User: The target is a YdhG-like domain-containing protein from Lactobacillaceae, possibly a single domain of it: MPSRVKVTDTNDYINKAAIAAQPILSTLAQLITSELLDFTAKIKWNLPFYEHDKQYVSIAAYQAHVSLSISADLDDATLTAAKTAGYATGQKRLNIGLDQPVPVALVRQVLQLIA
The starting binder is this nanobody: QVQLVESGGGLVQAGDSLRLSCAASGRIFRGTIMAWFRQAPGKEREFVAAIITSNDYTYYADSVRGRFTISKDNAKNTVNLRMNSLKSEDTAIYYCAAIVPRPVSSNTNGPYDVYWGQGTQVTVSS

Backbone model:
């Protein structure tokens, strides 16, 4: 019977993630803690979450990308910036391919939507 | 296949600098990420630094940012880690890794293969 490996904190999540995702995850965690000073890190649904009041951001590694997900919809300016820079999005998330740079300015823009 | 050989480890004192090199056999393919990881006794292997070979974008773990620098030398087919202001907490076996995207026609699992070197010991004494 398969089971998921429980992680205890963000660092544990990163260390257990696919090797190719670890640089991106580490960079995103650093940006979140530097931009969202009053957010508290915890593990929810076996993923890193950072929460303050009703706002949250989470990071997750998938087979081909890492997602940065927030509690608010991305606005039109952010969606346009992501498309122009070559990064995929969903309604509340920015995806970073495993072979793409972390787009620091774009990540900061996304995080400011919930700041 | 990619073979990786690390060199440059040794015993140094806190505050010293050290330069690790990683020589890769054969060509580094477009889109390869070259990285350094480390493992201290009794701990899991952890990410230290990485460079995307196609555009020279670099990544650093928070614990080494501002002290370590990753760079590549295409002519020598090497990746280097310059480590400044070493601390006892930096004591570990340092591993070079090549993270290679799989060809589209590959039947293997996942989007990449990871190749590891044998490791080189760095010991930082107080």
């Amino acid at each position: 019977m398969p089971s998921r490996v429980k992680v205890t904190d963000t660092n544990d999540y990163i260390n257990k993630a696919a090797i190719a995702a670890q640089p991106i995850l580490s960079t995103l965690a650093q940006l979140i803690t530097s931009e969202l000073l009053d957010f508290t890190a915890k593990i929810k649904w076996n993923l890193p979450f950072y929460e303050h009041d009703k706002q949250y951001v989470s990071i997750a590694a998938y087979q081909a990308h890492v997602s940065l997900s927030i509690s608010a919809d991305l606005d039109d300016a952010t969606l346009t910036a992501a498309k122009t820079a070559g990064y995929a999005t969903g309604q509340k998330r920015l995806n970073i391919g495993l072979d793409q740079p972390v787009p620091v300015a774009l990540v900061r823009q996304v995080l400011q939507l919930i700041a | 296949q990619v073979q990786l050989v690390e060199s440059g480890g040794g015993l140094v004192q806190a505050g010293d600098s050290l330069r690790l090199s990683c020589a890769a056999s054969g060509r580094i393919f477009r889109g390869t990420i070259m990285a350094w990881f480390r493992q201290a006794p009794g701990k899991e292997r952890e990410f230290v630094a990485a460079i995307i070979t196609s555009n020279d974008y670099t990544y650093y773990a928070d614990s080494v940012r501002g002290r370590f620098t990753i760079s590549k030398d295409n002519a020598k087919n090497t990746v280097n880690l310059r480590m400044n202001s070493l601390k006892s907490e930096d004591t570990a076996i340092y591993y070079c890794a090549a993270i290679v995207p799989r060809p589209v026609s590959s039947n293997t699992n996942g989007p990449y293969d990871v190749y590891w070197g044998q490791g080189t010991q760095v010991t930082v004494s107080s």
Where is the site?

Model: It spans helical target residues from D12 to Q30, plus V104, and loop residues Q63, A64 and L98 to V102. Numbering is sequential along each chain, with no antibody scheme. All structures and outcomes here are computed predictions about the interface, not measurements. The starting nanobody, our running best for now, cannot be placed on the target with confidence.

User: Would Y59V, in CDR2, hurt how this binder sticks to the target?

Model: With the pose uncertain, Y59 has no assignable contacts. Yes, the replacement is predicted to hurt, and it is dropped. The candidate's pose is also unsettled, so contacts cannot say why.

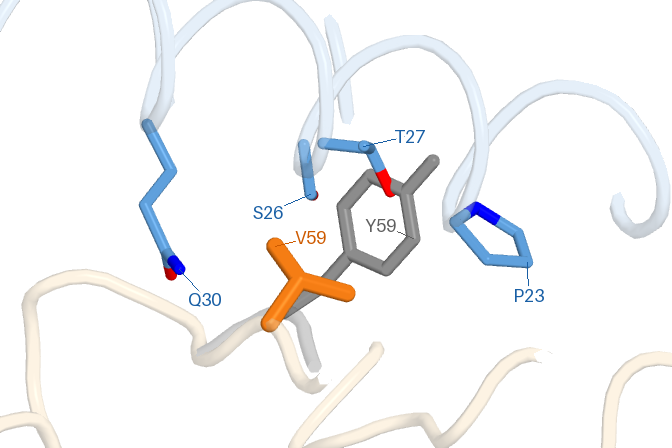
Y59V, with the old binder laid onto the new pose, shows the old side chain in gray, the new in orange and target P23, S26, T27 and Q30 in blue. Here and below, any dashes link polar atoms that lie close in one sampled model; the text follows the consensus of the predictions, so the two can differ.

User: What consequence does Y57E, also in CDR2, have for binding?

Model: The partners of Y57 are likewise unknown. Predicted binding becomes weaker, so the start remains the running best. An aromatic ring gives way to an acid, but no dependable pose shows why that matters.

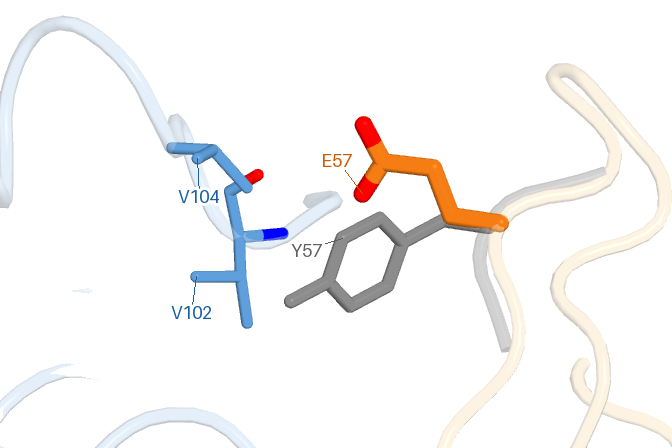
Y57E appears near target V102 and V104, with the old binder overlaid on the new pose.

User: What does I52D do to the strength of the complex?

Model: I52 is another CDR2 residue without established contacts. The replacement is expected to weaken the complex and is discarded. The pose stays unresolved, so a preference for a hydrophobic side chain here is only a guess.

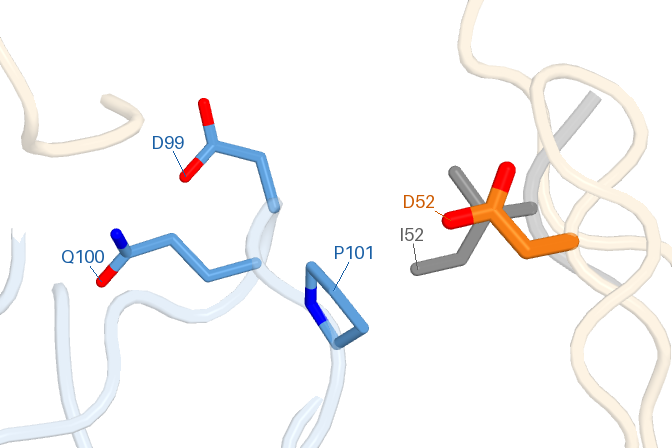
I52D is shown with target D99, Q100 and P101.

User: Would G110K, in CDR3, hurt binding?

Model: G110 has no reliable contacts to go on. No, it is predicted to help a great deal, and this candidate becomes the running best. The binder now takes a confident pose, although K110 only grazes target Q63. So little contact hardly explains the gain; replacing a flexible glycine may steady the loop.

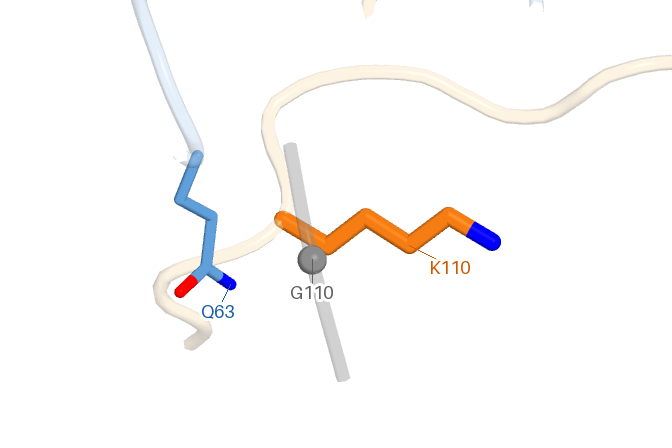
G110K is shown beside target Q63.

User: What consequence do I99W and N109H have together?

Model: In CDR3, I99 rests against target I19 and A20, while N109 lies against target Q63 and hydrogen-bonds to it through its own backbone. Predicted binding becomes much weaker, and neither replacement is kept. The pose turns uncertain again. Tryptophan may be too bulky for that spot, but either change could be responsible.

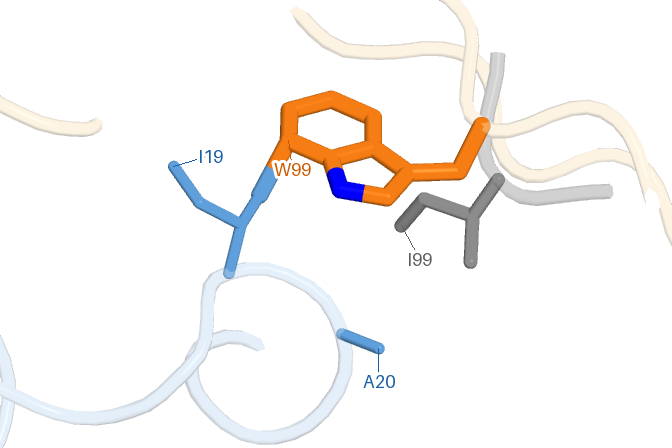
I99W is shown with target I19 and A20.

User: What does N109E alone do to the complex?

Model: N109 starts with that same packing and backbone bond to target Q63. The replacement weakens the modelled complex and is dropped. E109 keeps the bond but loses the packing, which suggests that the longer, charged side chain fits less well.

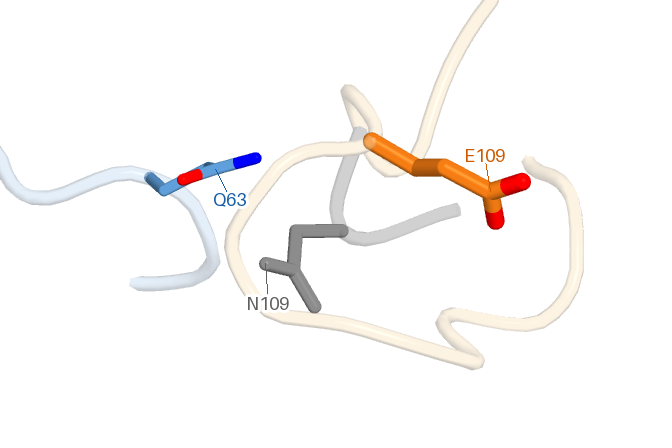
N109E is drawn next to target Q63.

User: Would Y59H hurt how the binder sticks?

Model: In the running best, Y59 sits against target P23, I24 and V102 and hydrogen-bonds to the backbone of Q100 and V102. Yes, it is predicted to hurt badly, so tyrosine stays. H59 still touches target P23 and V102 and bonds to T27, but loses I24 and both backbone bonds.

Elsewhere, binder F47 gains contact with target Q22, while binder E44, Y57 and D62 respectively lose a salt bridge to target K16, a bond to the V102 backbone and contact with Q30. The smaller ring probably cannot span helix and loop as tyrosine does, letting the whole interface shift.

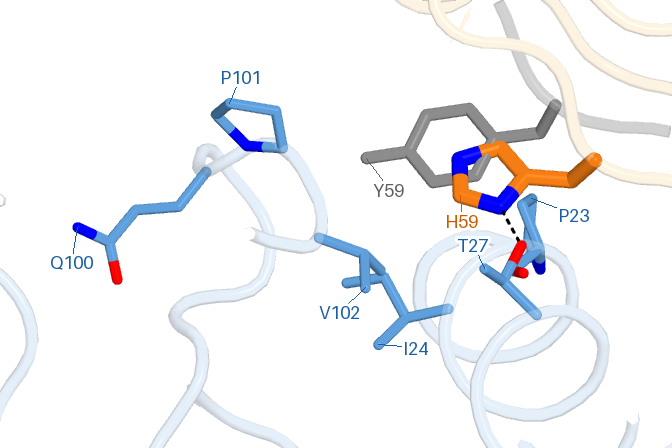
Y59H is shown among target P23, I24, T27, Q100, P101 and V102.

User: What consequence does Y112W have for binding?

Model: Y112, in CDR3, leans on target A20 and L98. Computed binding becomes weaker, and the running best stands. W112 keeps both contacts and adds target D99, so lost contacts are not the explanation. The larger ring may simply sit less comfortably.

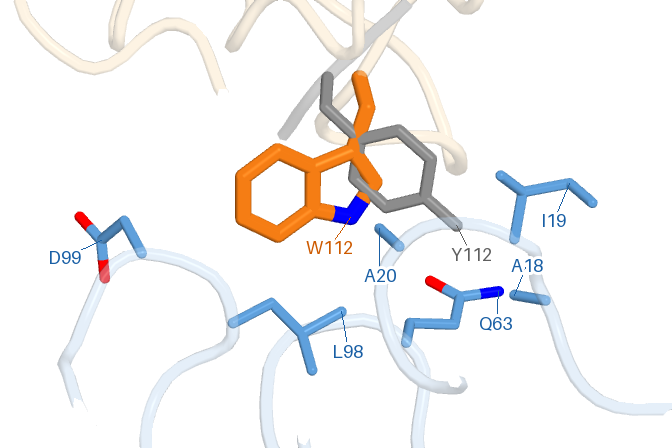
Y112W is shown with target A18, I19, A20, Q63, L98 and D99.

User: What do G31I and P101K together do to the strength of the complex?

Model: Neither binder G31, in CDR1, nor binder P101, in CDR3, touches the target consistently. The pair is predicted to strengthen the complex, and both join G110K in the running best. K101 forms a salt bridge with target D99, while I31 still has no lasting contact. The charge pairing is a plausible cause, but neither replacement is tested alone.

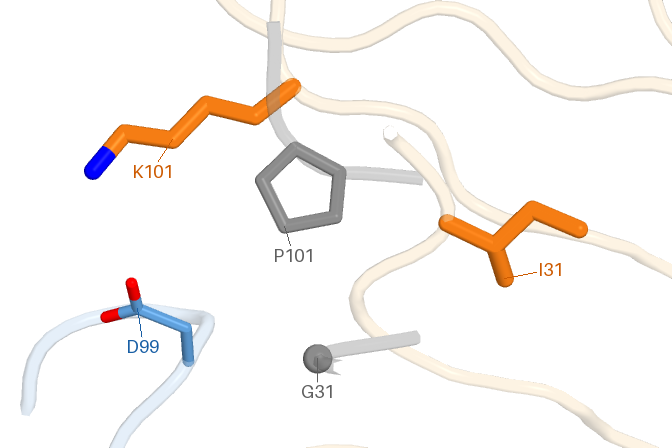
P101K and G31I are shown with target D99.

User: Would Y112F combined with V114D hurt?

Model: Y112 now rests on target L98, and V114, also in CDR3, on target I19. Yes, the pair is predicted to hurt and is set aside. F112 touches target L98 and D99, while D114 only skims I19. Poorer hydrophobic packing may be the cost, though the missing tyrosine hydroxyl could also matter.

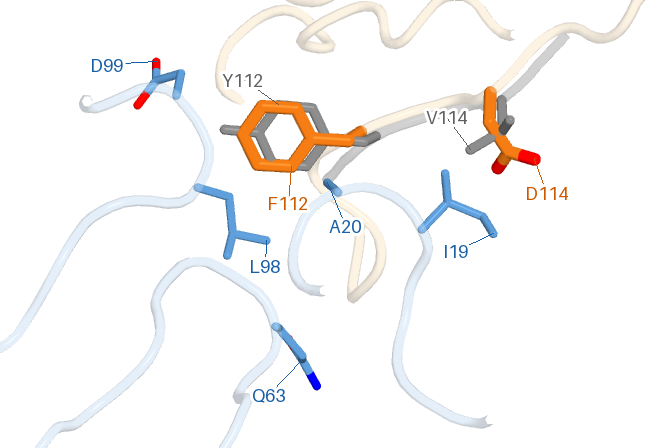
Y112F and V114D appear with target I19, A20, Q63, L98 and D99.

User: What follows for binding from I99L with N109L?

Model: I99 contacts target I19 and A20, and the backbone of N109 bonds to target Q63. Binding is expected to weaken, so neither is carried forward. Both leucines preserve those contacts, though binder Y59 loses its bond to the backbone of target V102. Altered side-chain shape may nudge the pose, but the cause cannot be pinned on either replacement.

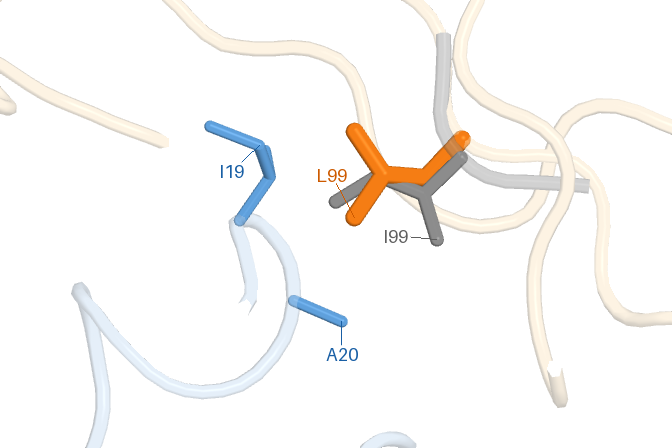
I99L is drawn with target I19 and A20.

User: What does K110V do to the strength of the complex?

Model: K110 has no persistent target contact in the running best. Nothing notable changes in the prediction, and lysine stays. V110 just brushes target Q63. Since valine serves about as well, the earlier gain probably owes more to removing glycine than to adding a positive charge.

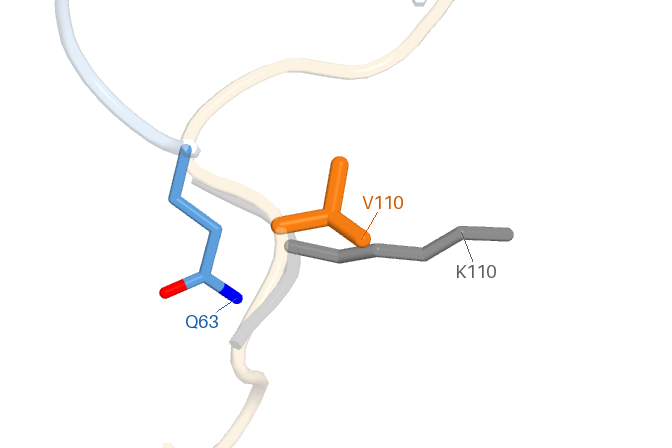
K110V is shown beside target Q63.

User: Would V114S hurt how the binder sticks?

Model: V114 lies against target I19. Yes, it is predicted to hurt severely, and valine is retained. S114 makes no sustained contact with the target. A small polar side chain likely leaves the hydrophobic I19 poorly covered.

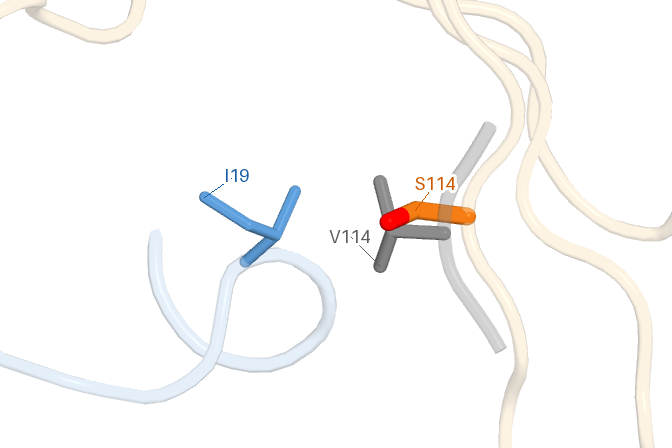
V114S is shown with target I19.

User: What consequence does Y112R have for binding?

Model: Y112 sits against target L98. Predicted binding becomes weaker, leaving the running best unchanged. R112 trades that contact for a salt bridge with target D99, to which binder T32 also hydrogen-bonds. Meanwhile, binder K101 loses its own bridge to D99, and binder P111 comes off target Q63. Arginine seems to compete for an acid that already has a partner, while giving up useful packing.

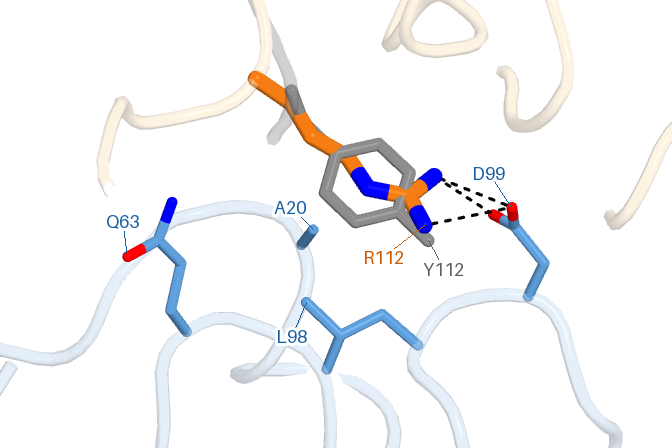
Y112R appears among target A20, Q63, L98 and D99.

User: What does I52L do to the complex?

Model: I52 now touches target P101. The replacement strengthens the modelled complex and enters the running best. L52 reaches both D99 and P101 on the target, although binder Y59 loses its packing and backbone bond with target V102. Leucine branches farther from the backbone than isoleucine, which may fit this loop better while keeping the hydrophobic character that aspartate lacks.

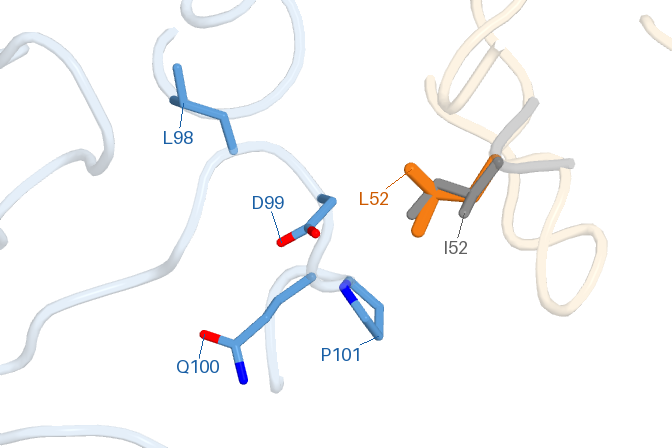
I52L is shown with target L98, D99, Q100 and P101.

User: Would V114D on its own hurt binding?

Model: V114 still rests on target I19. Yes, it is predicted to hurt, and it is not kept. D114 hardly reaches I19, so this position again appears to need a nonpolar side chain. The contacts do not settle why serine carries the larger penalty.

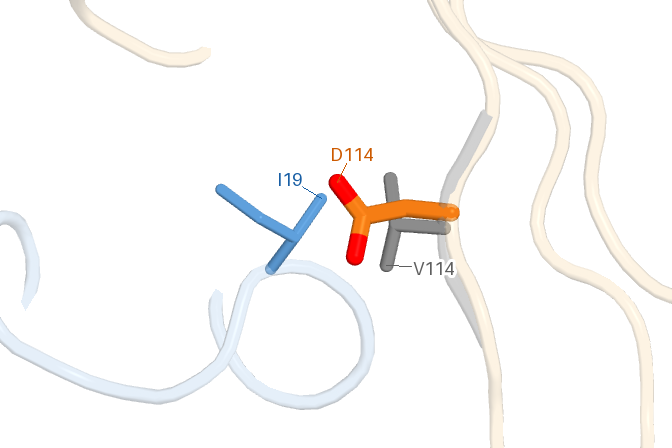
V114D is drawn beside target I19.

User: What consequence does P111T have for binding?

Model: P111, in CDR3, nestles against target Q63. Predicted binding is essentially unchanged, and proline stays. T111 makes only glancing contact with Q63, suggesting that close packing here contributes little.

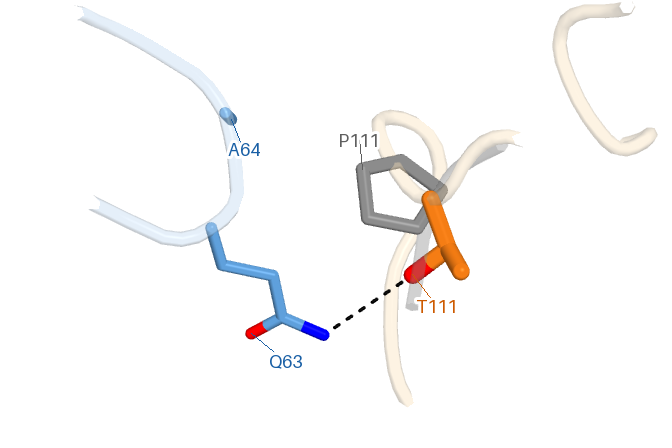
P111T is shown with target Q63 and A64.

User: Which design comes out best overall?

Model: The candidate carrying G31I, I52L, P101K and G110K, which has a confident modelled interface and is predicted to bind far better than the start: QVQLVESGGGLVQAGDSLRLSCAASGRIFRITIMAWFRQAPGKEREFVAAILTSNDYTYYADSVRGRFTISKDNAKNTVNLRMNSLKSEDTAIYYCAAIVKRPVSSNTNKPYDVYWGQGTQVTVSS

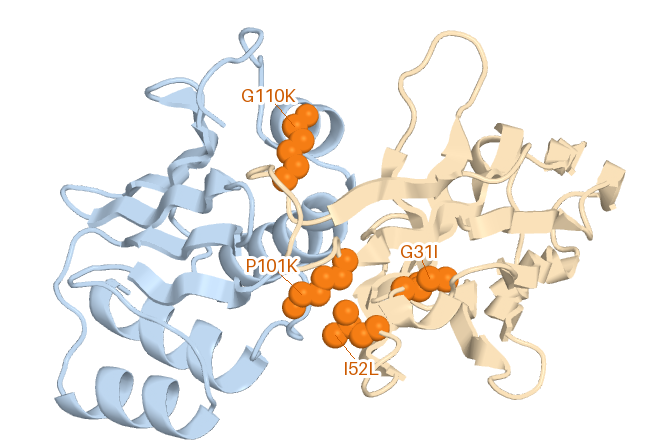
The whole final complex shows the target in pale blue and the binder in pale orange, with side chains that differ from the start as orange spheres.

User: What does this target want from a binder?

Model: The predictions favor hydrophobic cover for target I19, supplied by binder I99 and V114 with framework F37 and W116. In CDR2, they favor tyrosine at 59, linking target P23 and I24 to the Q100 backbone, and leucine at 52 against target D99 and P101. Binder Y57 also lies on target P101 and bonds to the V102 backbone.

In CDR3, they favor tyrosine at 112 against target L98, asparagine at 109, and lysine or valine in place of glycine at 110. Binder I31 and K101 are favored as a pair, though the salt bridge to target D99 is not among the final design's steady contacts.

Other contacts go untested: binder F47 and A50 meet target P23, binder Y60, D62 and R65 gather at target Q30, and binder E44 pairs with target K16 while sitting near the like-charged D12.

The predictions argue most strongly against histidine at binder position 59, serine at 114, and I99W combined with N109H. They also disfavor acids at 52, 57, 109 and 114, and tryptophan or arginine at 112, even though those two make new contacts.